Scientist: The target is the YdaS antitoxin of the YdaST toxin-antitoxin system from Novosphingobium, and the binder is an antibody Fv. How does the starting design sit?

Target: MRMDHQTIITDLGGIRALARKLGHNSHTTVQAWFDRNRIPLDRWEEVLGAAKNEGSALSVSDLLPQELRDAAA

Starting design: VH: EVQLVQSGPEVKKPGASIKVSCRASGYTFTSFDITWVRQAPGQGLEWMGWITPENGATNSAQKFQGRVTMTTDTSTSTAYMEVRSLRSDDTAVYYCARDNSGYFSGSGLDYWGQGTLVTVSS VL: DIVMTQSPLSLPVTLGQPASISCRSSRGLGNPSSTAYLNWFQQRPGQSPRRLIHNASNRDSGVPDRFSGSGSRTDFTLKISRVEAEDVGVYYCMQLEDPPYTFGQGTKVEIK

Structure prediction before any mutation:
């Protein structure tokens, strides 16, 4: 079962902490990702990079929506 | 083919409320958000907010907070936007648009409804 | 809030000539190394808006190749290489990076 993106954001320190790690000037960008429960695909590389810098094992597979994971299985 | 079909035009008096519907077809409704945009006669486009059908979360422009309610009915693939306490300056065409164009396309508003004219007059 | 400023607001053009519309944001969109969430829309008279360009430079399917988008950070441009009669309408840029999402004021393109 994929981790939902709200959980991923929380595990990376929460909305404001992740915004700072990614260099965003405003936490409201990450707040929108959290509220929608969707991190845009074009931001996945940055998020994975931030996760790796913290020693997280977060992977692309964790970010995939359930429908794509189900299709791949 | 993706389609967003909105409810028909309405005339309302000040103080009334309006609920505009937006029926989606041709895609998995819960995989995309719905954004509402309005356009007063002769004016530009104004973002009102979005709703995420998957979890019901919403975000709206501050000027609409407190009197706009966005909802969805996933069983009918339909989004709703209600404006309460209507004023004459709420006269506009109200559009729904598909937002967050899926994870692979990045940004949204790739498909738009036909618009719903709401006229508020005394 | 990010303010989007379009220039010019009115653009009379001669058929067959190029047209260029500027869109400037009050803050940089995205990180320097990441995609800018800046979209361009066309609204023909009496019609709903239609997306032409997404993420600053990606032309949508079915959009003629005479339309192109460019730019990054705070300065973005929509170009029409050779204006046709069907291009009459109002063009809007929109940032989708940071809520509240905001449109430019619109640029009305007319044939002179």
């Amino acid at each position: 079962m994929r981790m939902d993106h709200q959980t991923i954001i929380t595990d990376l320190g929460g909305i404001r902490a992740l915004a700072r790690k990614l260099g965003h000037n405003s936490h409201t960008t990450v707040q929108a990702w959290f509220d929608r429960n969707r991190i845009p695909l074009d931001r996945w590389e940055e998020v994975l990079g931030a996760a790796k810098n913290e020693g997280s094992a977060l992977s692309v597979s964790d970010l995939l929506p359930q429908e794509l994971r189900d299709a791949a299985a | 083919e993706v389609q967003l079909v909105q409810s028909g035009p309405e005339v309302k008096k000040p103080g009334a409320s309006i609920k505009v519907s937006c029926r989606a077809s041709g895609y998995t409704f819960t995989s995309f958000d719905i954004t509402w945009v309005r356009q007063a006669p002769g004016q530009g486009l104004e973002w009102m907010g979005w709703i995420t059908p998957e979890n019901g979360a919403t975000n709206s422009a501050q000027k609409f907070q407190g009197r706009v309610t966005m909802t969805t009915d996933t069983s009918t693939s339909t989004a709703y936007m209600e404006v309460r306490s209507l004023r004459s300056d709420d006269t506009a065409v109200y559009y729904c648009a598909r937002d967050n164009s899926g994870y692979f396309s990045g940004s949204g508003l790739d498909y738009w409804g036909q618009g719903t004219l709401v006229t508020v007059s005394s | 809030d990010i303010v989007m400023t379009q220039s010019p607001l009115s653009l009379p053009v001669t058929l067959g000539q190029p047209a260029s519309i500027s869109c400037r944001s009050s803050r940089g969109l995205g990180n320097p190394s990441s995609t800018a969430y800046l979209n361009w829309f066309q609204q023909r008279p009496g019609q709903s808006p239609r997306r032409l360009i997404h993420n600053a430079s990606n032309r949508d399917s079915g959009v003629p190749d005479r339309f192109s988008g460019s730019g990054s950070r705070t300065d973005f441009t929509l170009k029409i290489s050779r204006v046709e009669a069907e291009d009459v309408g109002v063009y809007y840029c929109m940032q989708l990076e940071d809520p509240p999402y905001t449109f430019g004021q619109g640029t009305k393109v007319e044939i002179k």

Colleague: Both chains, H: and L:, face a helix and the loop after it, target A32 to R43. That stretch is rich in arginine, and the binder meets it with acids: H:D33 and H:D99 form salt bridges with target R36, and L:E97 forms one with target R43. Aromatic residues such as H:W50, H:Y103 and L:Y37 pack around them. Numbering runs sequentially along each chain. Structures and binding outcomes alike are computed here; nobody has measured them.

Scientist: Take Y to S at position L:37 with Y to F at position L:101. L:Y37, in CDR-L1, packs on target P40, D42 and R43; L:Y101, in CDR-L3, hydrogen-bonds to target R36. Does the pair damage binding?

Colleague: It does; predicted binding suffers, and the starting design stays the reference. L:S37 only grazes target R43, and L:F101 has no steady contact. Serine is probably too small to replace the tyrosine's packing, and phenylalanine lacks the hydroxyl, but the pair can't be separated.

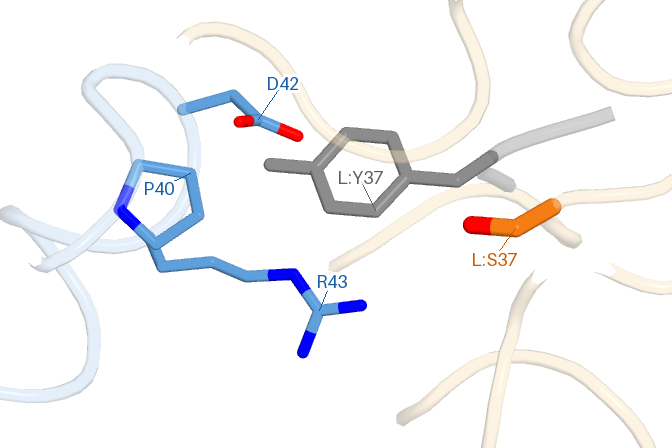
Y to S at position L:37, with the old side chain in gray, the new one in orange, and target P40, D42 and R43 in blue. Each close-up shows one of several predicted models, with close polar atoms joined by dashes; the description keeps to bonds found in a majority of the models.

Scientist: Next, D to F at position H:99, in CDR-H3, where the aspartate forms a salt bridge with target R36. Would this variant bind better or worse than the reference?

Colleague: Far worse than the reference, by prediction, so the change is dropped. The modelled pose is too uncertain to read new contacts from. A likely reason is charge: phenylalanine can't pair with arginine as aspartate does.

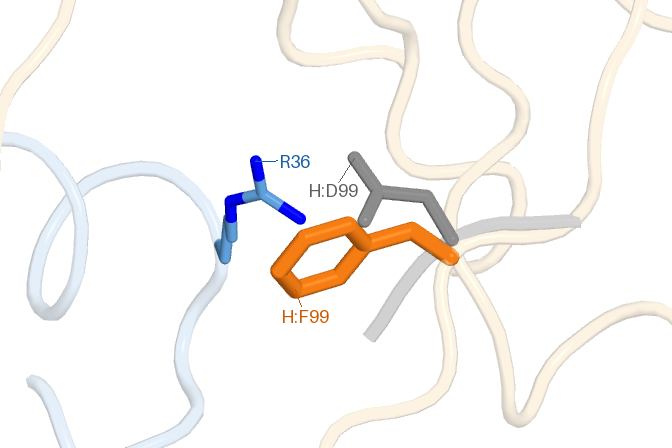
D to F at position H:99, laid onto the earlier design's pose, with target R36.

Scientist: At position H:50, in CDR-H2, W packs on target A32 and R36. Does W to F make the binder stickier?

Colleague: Yes, stickier, according to the prediction, and this variant becomes the reference. H:F50 still packs on A32 and R36 and adds D35, while nearby H:N59 gains a hydrogen bond to D35. The smaller aromatic ring may simply fit closer here.

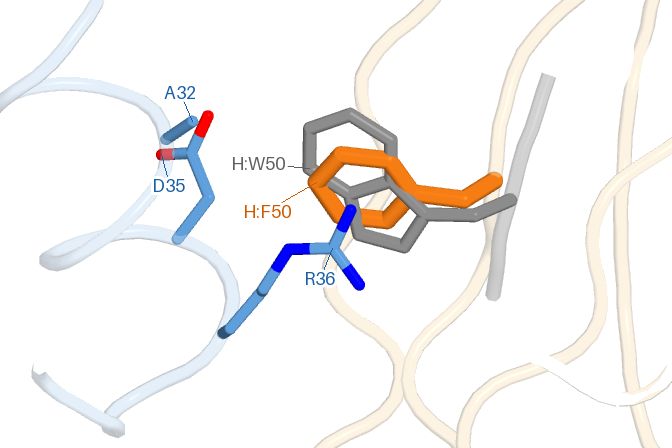
W to F at position H:50, with target A32, D35 and R36.

Scientist: Now Y to E at position H:103 together with Y to S at position L:37. H:Y103, in CDR-H3, packs on target R38, and L:Y37 packs on P40, D42 and R43 as before. Is this pair likely to leave the target held more firmly than the reference does?

Colleague: No, less firmly, the model predicts, and the reference stands. H:E103 makes a backbone-to-backbone hydrogen bond with target L41, but its side chain no longer packs on R38. L:S37 again just brushes R43. Lost aromatic packing is a plausible cause, though neither change can be blamed alone.

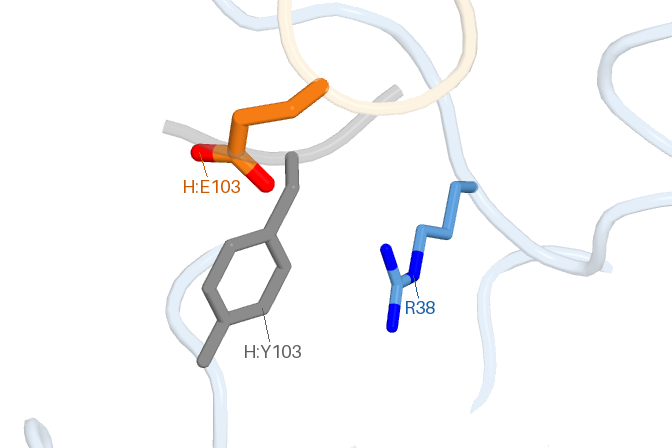
Y to E at position H:103, with target R38.

Scientist: H:S31, in CDR-H1, has no steady contact with the target. Is the interaction likely to be reinforced by S to R there?

Colleague: Yes, likely reinforced, in the prediction, and H:R31 is carried forward in the new reference. The arginine forms a salt bridge with target E67. Opposite charges meeting where serine offered nothing would account for the gain.

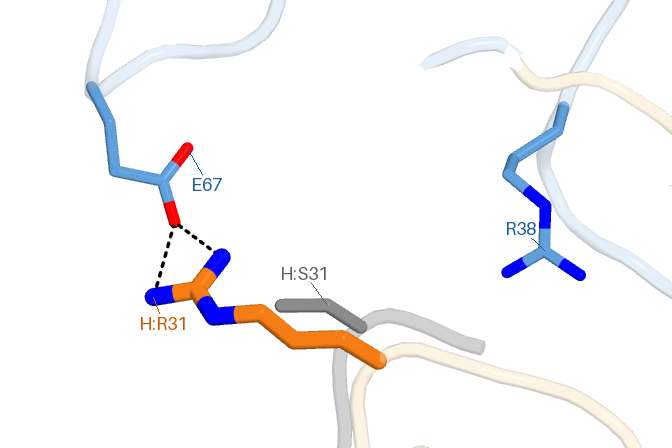
S to R at position H:31, with target R38 and E67.

Scientist: Consider N to P at position H:59, in CDR-H2, plus S to I at position H:101, in CDR-H3. H:N59 hydrogen-bonds to target D35; H:S101 lightly touches R36 and R38. Does the pair reduce how well the binder holds on?

Colleague: Yes, the predicted hold is reduced, and the pair is set aside. H:I101 does pack on target R36 and P40, but H:P59 only packs on D35, without the hydrogen bond, and H:F50 loses its packing on A32 and D35. Proline can't offer asparagine's polar side chain, which may matter, but the two changes aren't separated.

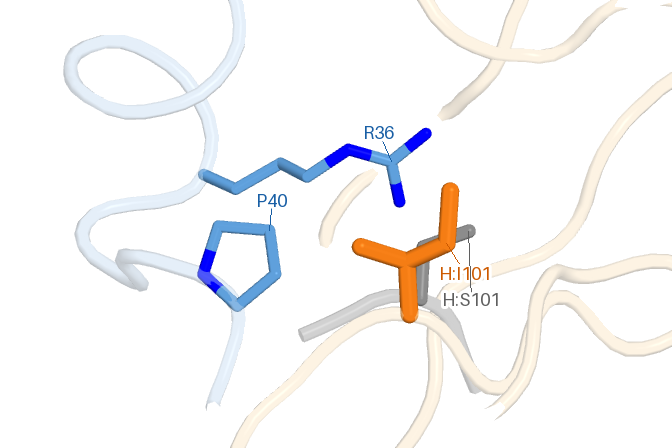
S to I at position H:101, with target R36 and P40.

Scientist: What about F to W at position H:50, now that H:R31 is present? The phenylalanine packs on target A32, D35 and R36. Does the change damage binding?

Colleague: It does; binding is predicted to suffer badly, and phenylalanine stays. H:W50 keeps A32 and R36 but not D35. Around it, H:A57 stops packing on D35, H:N59 loses its hydrogen bond there, and H:T52 comes off R36. The bulkier ring probably crowds its neighbors away.

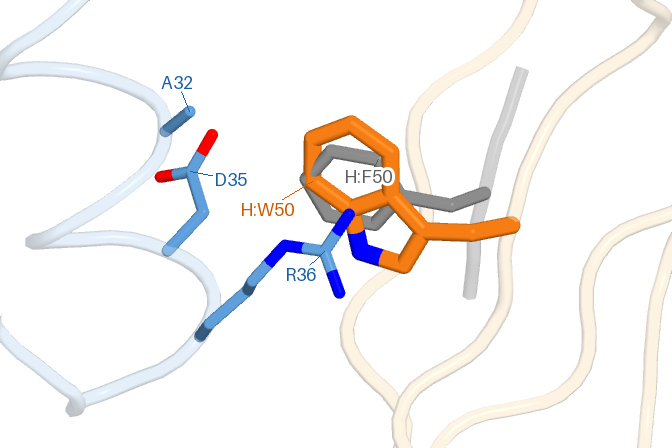
F to W at position H:50, with target A32, D35 and R36.

Scientist: Then A to V at position H:57 and N to V at position H:59, both in CDR-H2. The alanine packs on target D35, and the asparagine hydrogen-bonds to it. Would this variant bind better or worse than the reference?

Colleague: Much worse than the reference, the prediction says, so neither change is kept. Both valines pack on D35, but the hydrogen bond is gone and H:F50 no longer packs on A32 or D35. Valine is nonpolar and can't answer the aspartate's charge, which may be part of it; the pair leaves the shares unknown.

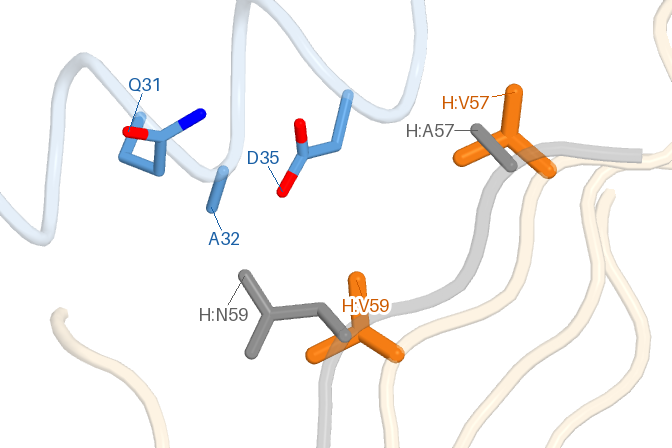
A to V at position H:57 and N to V at position H:59, with target Q31, A32 and D35.

Scientist: In the current reference, L:Y101 in CDR-L3 makes only slight contact with target A32 and R36. Does Y to R there make the binder stickier?

Colleague: No, far less sticky, by prediction, and tyrosine remains. The model settles on no trustworthy pose, so the new contacts are unknown. Placing a positive charge near target R36 invites repulsion, which is the likeliest explanation.

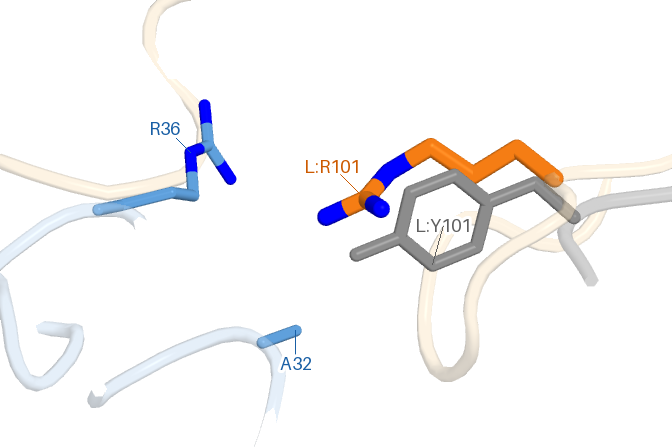
Y to R at position L:101, with target A32 and R36.

Scientist: Back to L:Y37 in CDR-L1, packed on target P40, D42 and R43. Does Y to N, on its own, leave the target bound more firmly than the reference does?

Colleague: No, much less firmly, in the model's estimate, and the reference is unchanged. L:N37 merely skims R43, and the whole pose shifts. H:S105 picks up hydrogen bonds to D42 and R43, yet H:F50 loses A32 and D35. Asparagine is small and not aromatic, so it probably can't fill the tyrosine's place.

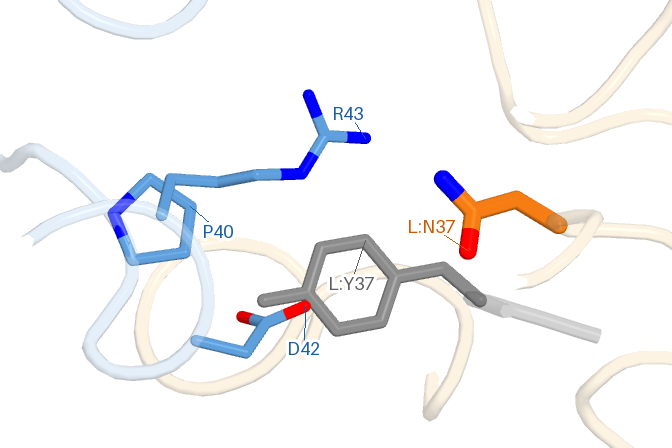
Y to N at position L:37, with target P40, D42 and R43.

Scientist: Two acids at once: D to F at position H:33, in CDR-H1, and D to N at position H:99, in CDR-H3. H:D33 forms salt bridges with target R36 and R38, H:D99 with R36. Is the interaction likely to be reinforced?

Colleague: No, it is likely undermined, and severely, in the prediction, so both aspartates stay. The pose is again too doubtful to describe. Both changes remove a negative charge facing arginines, a probable cause, but their separate effects can't be told.

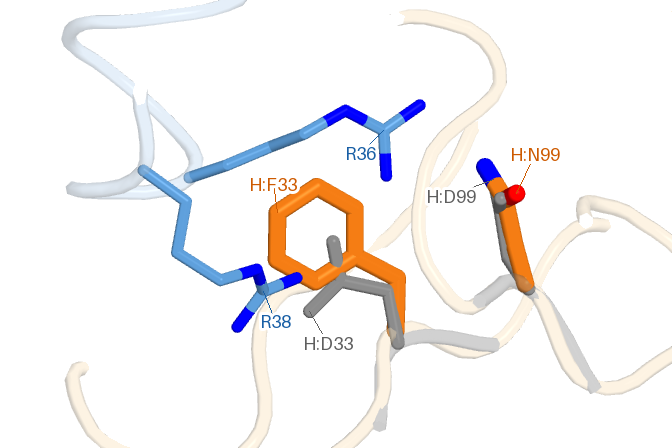
D to F at position H:33 and D to N at position H:99, laid onto the earlier design's pose, with target R36 and R38.

Scientist: L:E97, in CDR-L3, forms a salt bridge with target R43, and its backbone hydrogen-bonds to T29. Does E to L reduce the hold on the target?

Colleague: Yes, the hold is greatly reduced, by prediction, and glutamate is retained. The backbone bond to T29 survives, but the salt bridge doesn't. H:F50 also loses D35, and H:T52 loses R36. Leucine has no charge to pair with R43, which fits the loss.

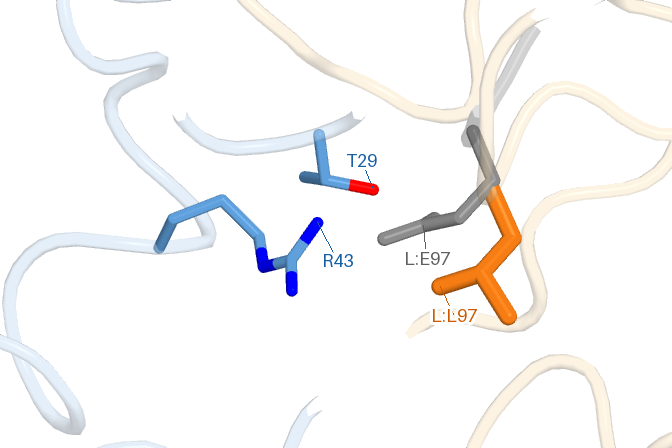
E to L at position L:97, with target T29 and R43.

Scientist: Next, T to V at position H:52, in CDR-H2, and S to W at position H:101, in CDR-H3. The threonine packs on target R36; the serine has only faint contact with R36 and R38. Does the pair damage binding?

Colleague: It doesn't; predicted binding improves, and both changes enter the reference. H:V52 still packs on R36, while H:W101 packs on W33, R36 and P40. H:N55 also regains a side-chain hydrogen bond to D35's backbone. The large aromatic surface at 101 looks like the main new contact, though the valine's share isn't isolated.

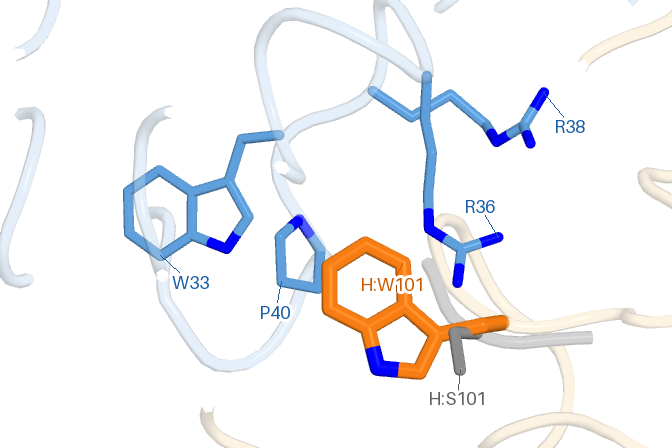
S to W at position H:101, with target W33, R36, R38 and P40.

Scientist: L:N31, in CDR-L1, hydrogen-bonds to target E46. Would N to S there bind better or worse than the reference?

Colleague: Neither; the prediction is about the same, and the reference keeps its asparagine. L:S31 has no steady contact, being shorter, so the bond to E46 seems to contribute little.

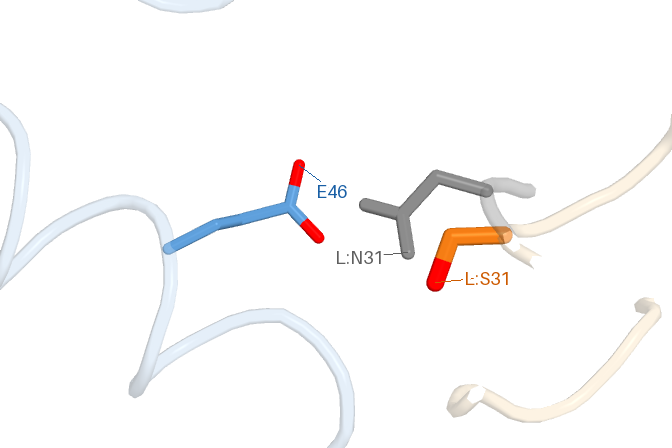
N to S at position L:31, with target E46.

Scientist: Now D to G at position H:33, in CDR-H1, with Y to R at position H:103, in CDR-H3. H:D33 pairs with target R36 and R38. H:Y103 packs on R38 and P65 and hydrogen-bonds to the backbones of N37 and L41. Does the pair make the binder stickier?

Colleague: No, far less sticky, the model predicts, and the pair is rejected. No reliable pose emerges. The changes remove a negative charge and add a positive one near target arginines, so repulsion is a reasonable guess, with the blame unassigned between them.

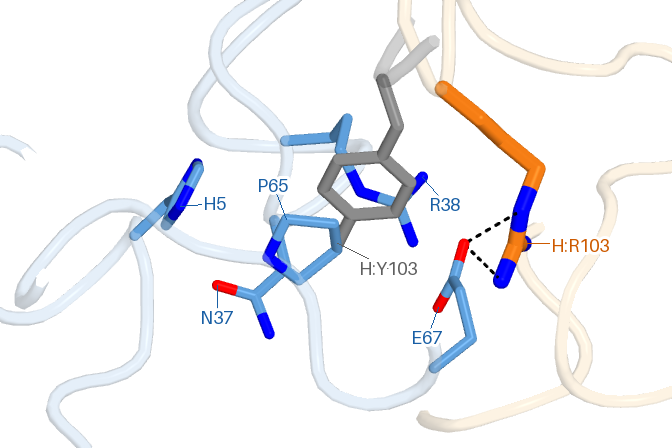
Y to R at position H:103, with target H5, N37, R38, P65 and E67.

Scientist: H:F104, in CDR-H3, packs on target L41, W44, P65 and L68. Does F to Y there leave the target bound more firmly than the reference does?

Colleague: No, just about as firmly, by prediction, so phenylalanine stays. H:Y104 shows no steady contact, and H:Y103 loses P65, while L:Y37 gains a hydrogen bond to R43. Whether that gain offsets the lost packing, the contacts don't settle.

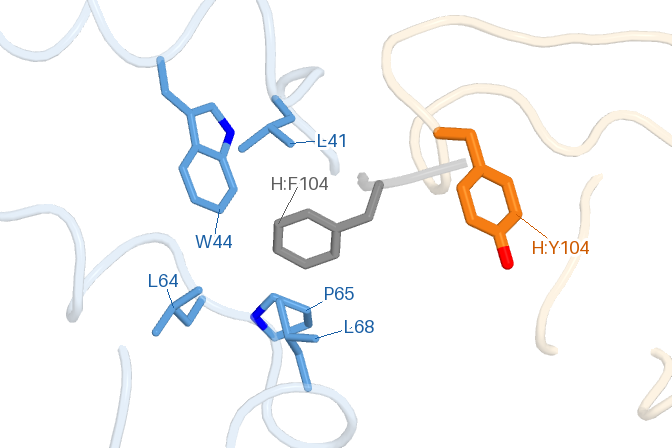
F to Y at position H:104, with target L41, W44, L64, P65 and L68.

Scientist: L:T35, in CDR-L1, packs on target D42, and its backbone hydrogen-bonds to R43. Is the interaction likely to be reinforced by T to S?

Colleague: No, it is likely left much as is, in the prediction, and threonine remains. L:S35 keeps the backbone bond and hydrogen-bonds to D42 instead of packing on it. The two residues are similar, both small with a hydroxyl, which suits the result.

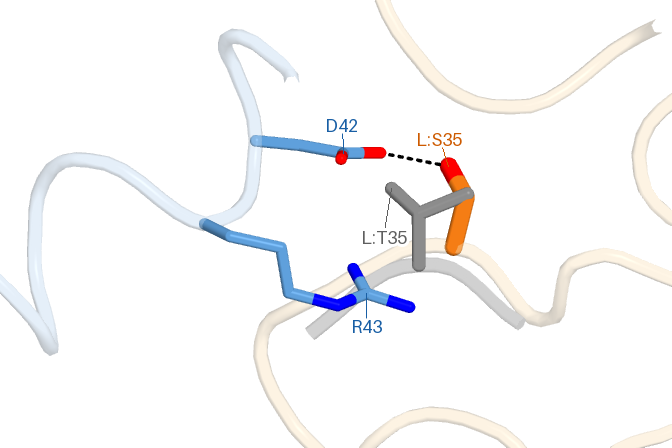
T to S at position L:35, with target D42 and R43.

Scientist: And G to A at position H:102, in CDR-H3, where the glycine lightly touches target P40 and L41. Does it reduce how well the binder holds on?

Colleague: No, the predicted hold is essentially unaffected, and glycine is kept. H:A102 packs on P40, but H:D33 loses its salt bridge with R38. The small gain and that loss may cancel.

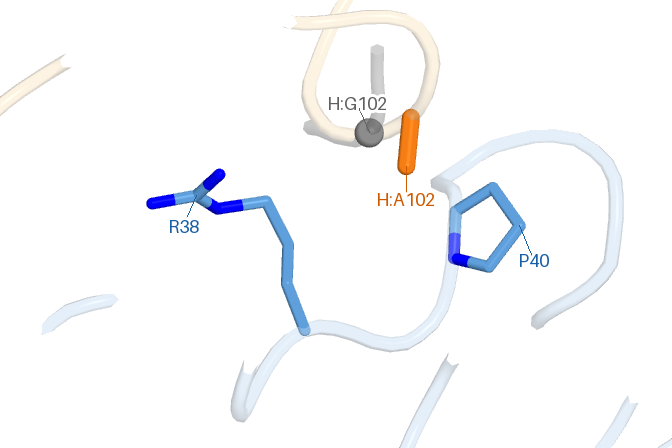
G to A at position H:102, with target R38 and P40.

Scientist: So which design is the overall best?

Colleague: The one carrying F at H:50, R at H:31, V at H:52 and W at H:101. It is predicted to bind far better than the starting design, and its modelled interface is confident.

Final design: VH: EVQLVQSGPEVKKPGASIKVSCRASGYTFTRFDITWVRQAPGQGLEWMGFIVPENGATNSAQKFQGRVTMTTDTSTSTAYMEVRSLRSDDTAVYYCARDNWGYFSGSGLDYWGQGTLVTVSS VL: DIVMTQSPLSLPVTLGQPASISCRSSRGLGNPSSTAYLNWFQQRPGQSPRRLIHNASNRDSGVPDRFSGSGSRTDFTLKISRVEAEDVGVYYCMQLEDPPYTFGQGTKVEIK

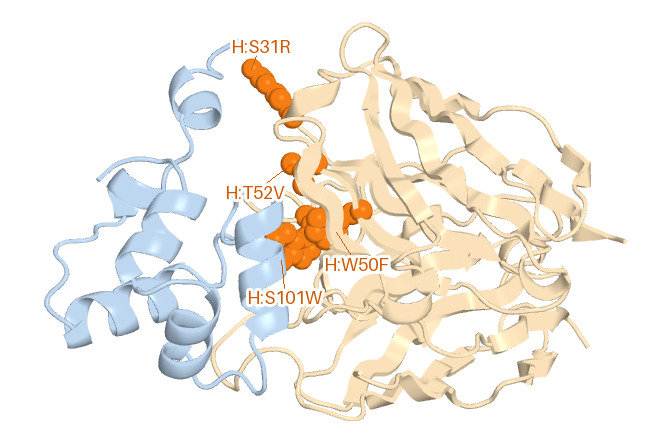
The whole final complex, with the target in pale blue, the binder in pale orange, and the side chains that differ from the start as orange spheres.

Scientist: What does this target want from a binder?

Colleague: The predictions favor negative charge facing its arginines. Keep acids at H:99 and L:97, where single changes to nonpolar residues cost a great deal. H:D33 probably belongs with them, though it was only changed alongside other residues. Avoid arginine at L:101, near target R36.

At H:50, they favor phenylalanine over tryptophan, a preference seen in both directions. At L:37, keep the tyrosine: asparagine alone does serious harm, and serine appears only in losing pairs. H:Y103 likely matters too, but its evidence also comes from pairs.

Beyond the arginines, a positive side chain at H:31 suits target E67. A broad aromatic at H:101 looks useful against W33, R36 and P40, with the caveat that it arrived together with H:V52. Around target D35, leave H:A57 and H:N59 alone, since the replacements tried there, always in pairs, fared poorly.

L:31, L:35, H:102 and H:104 tolerate the mild changes tried, so they look like poorer places to seek large gains.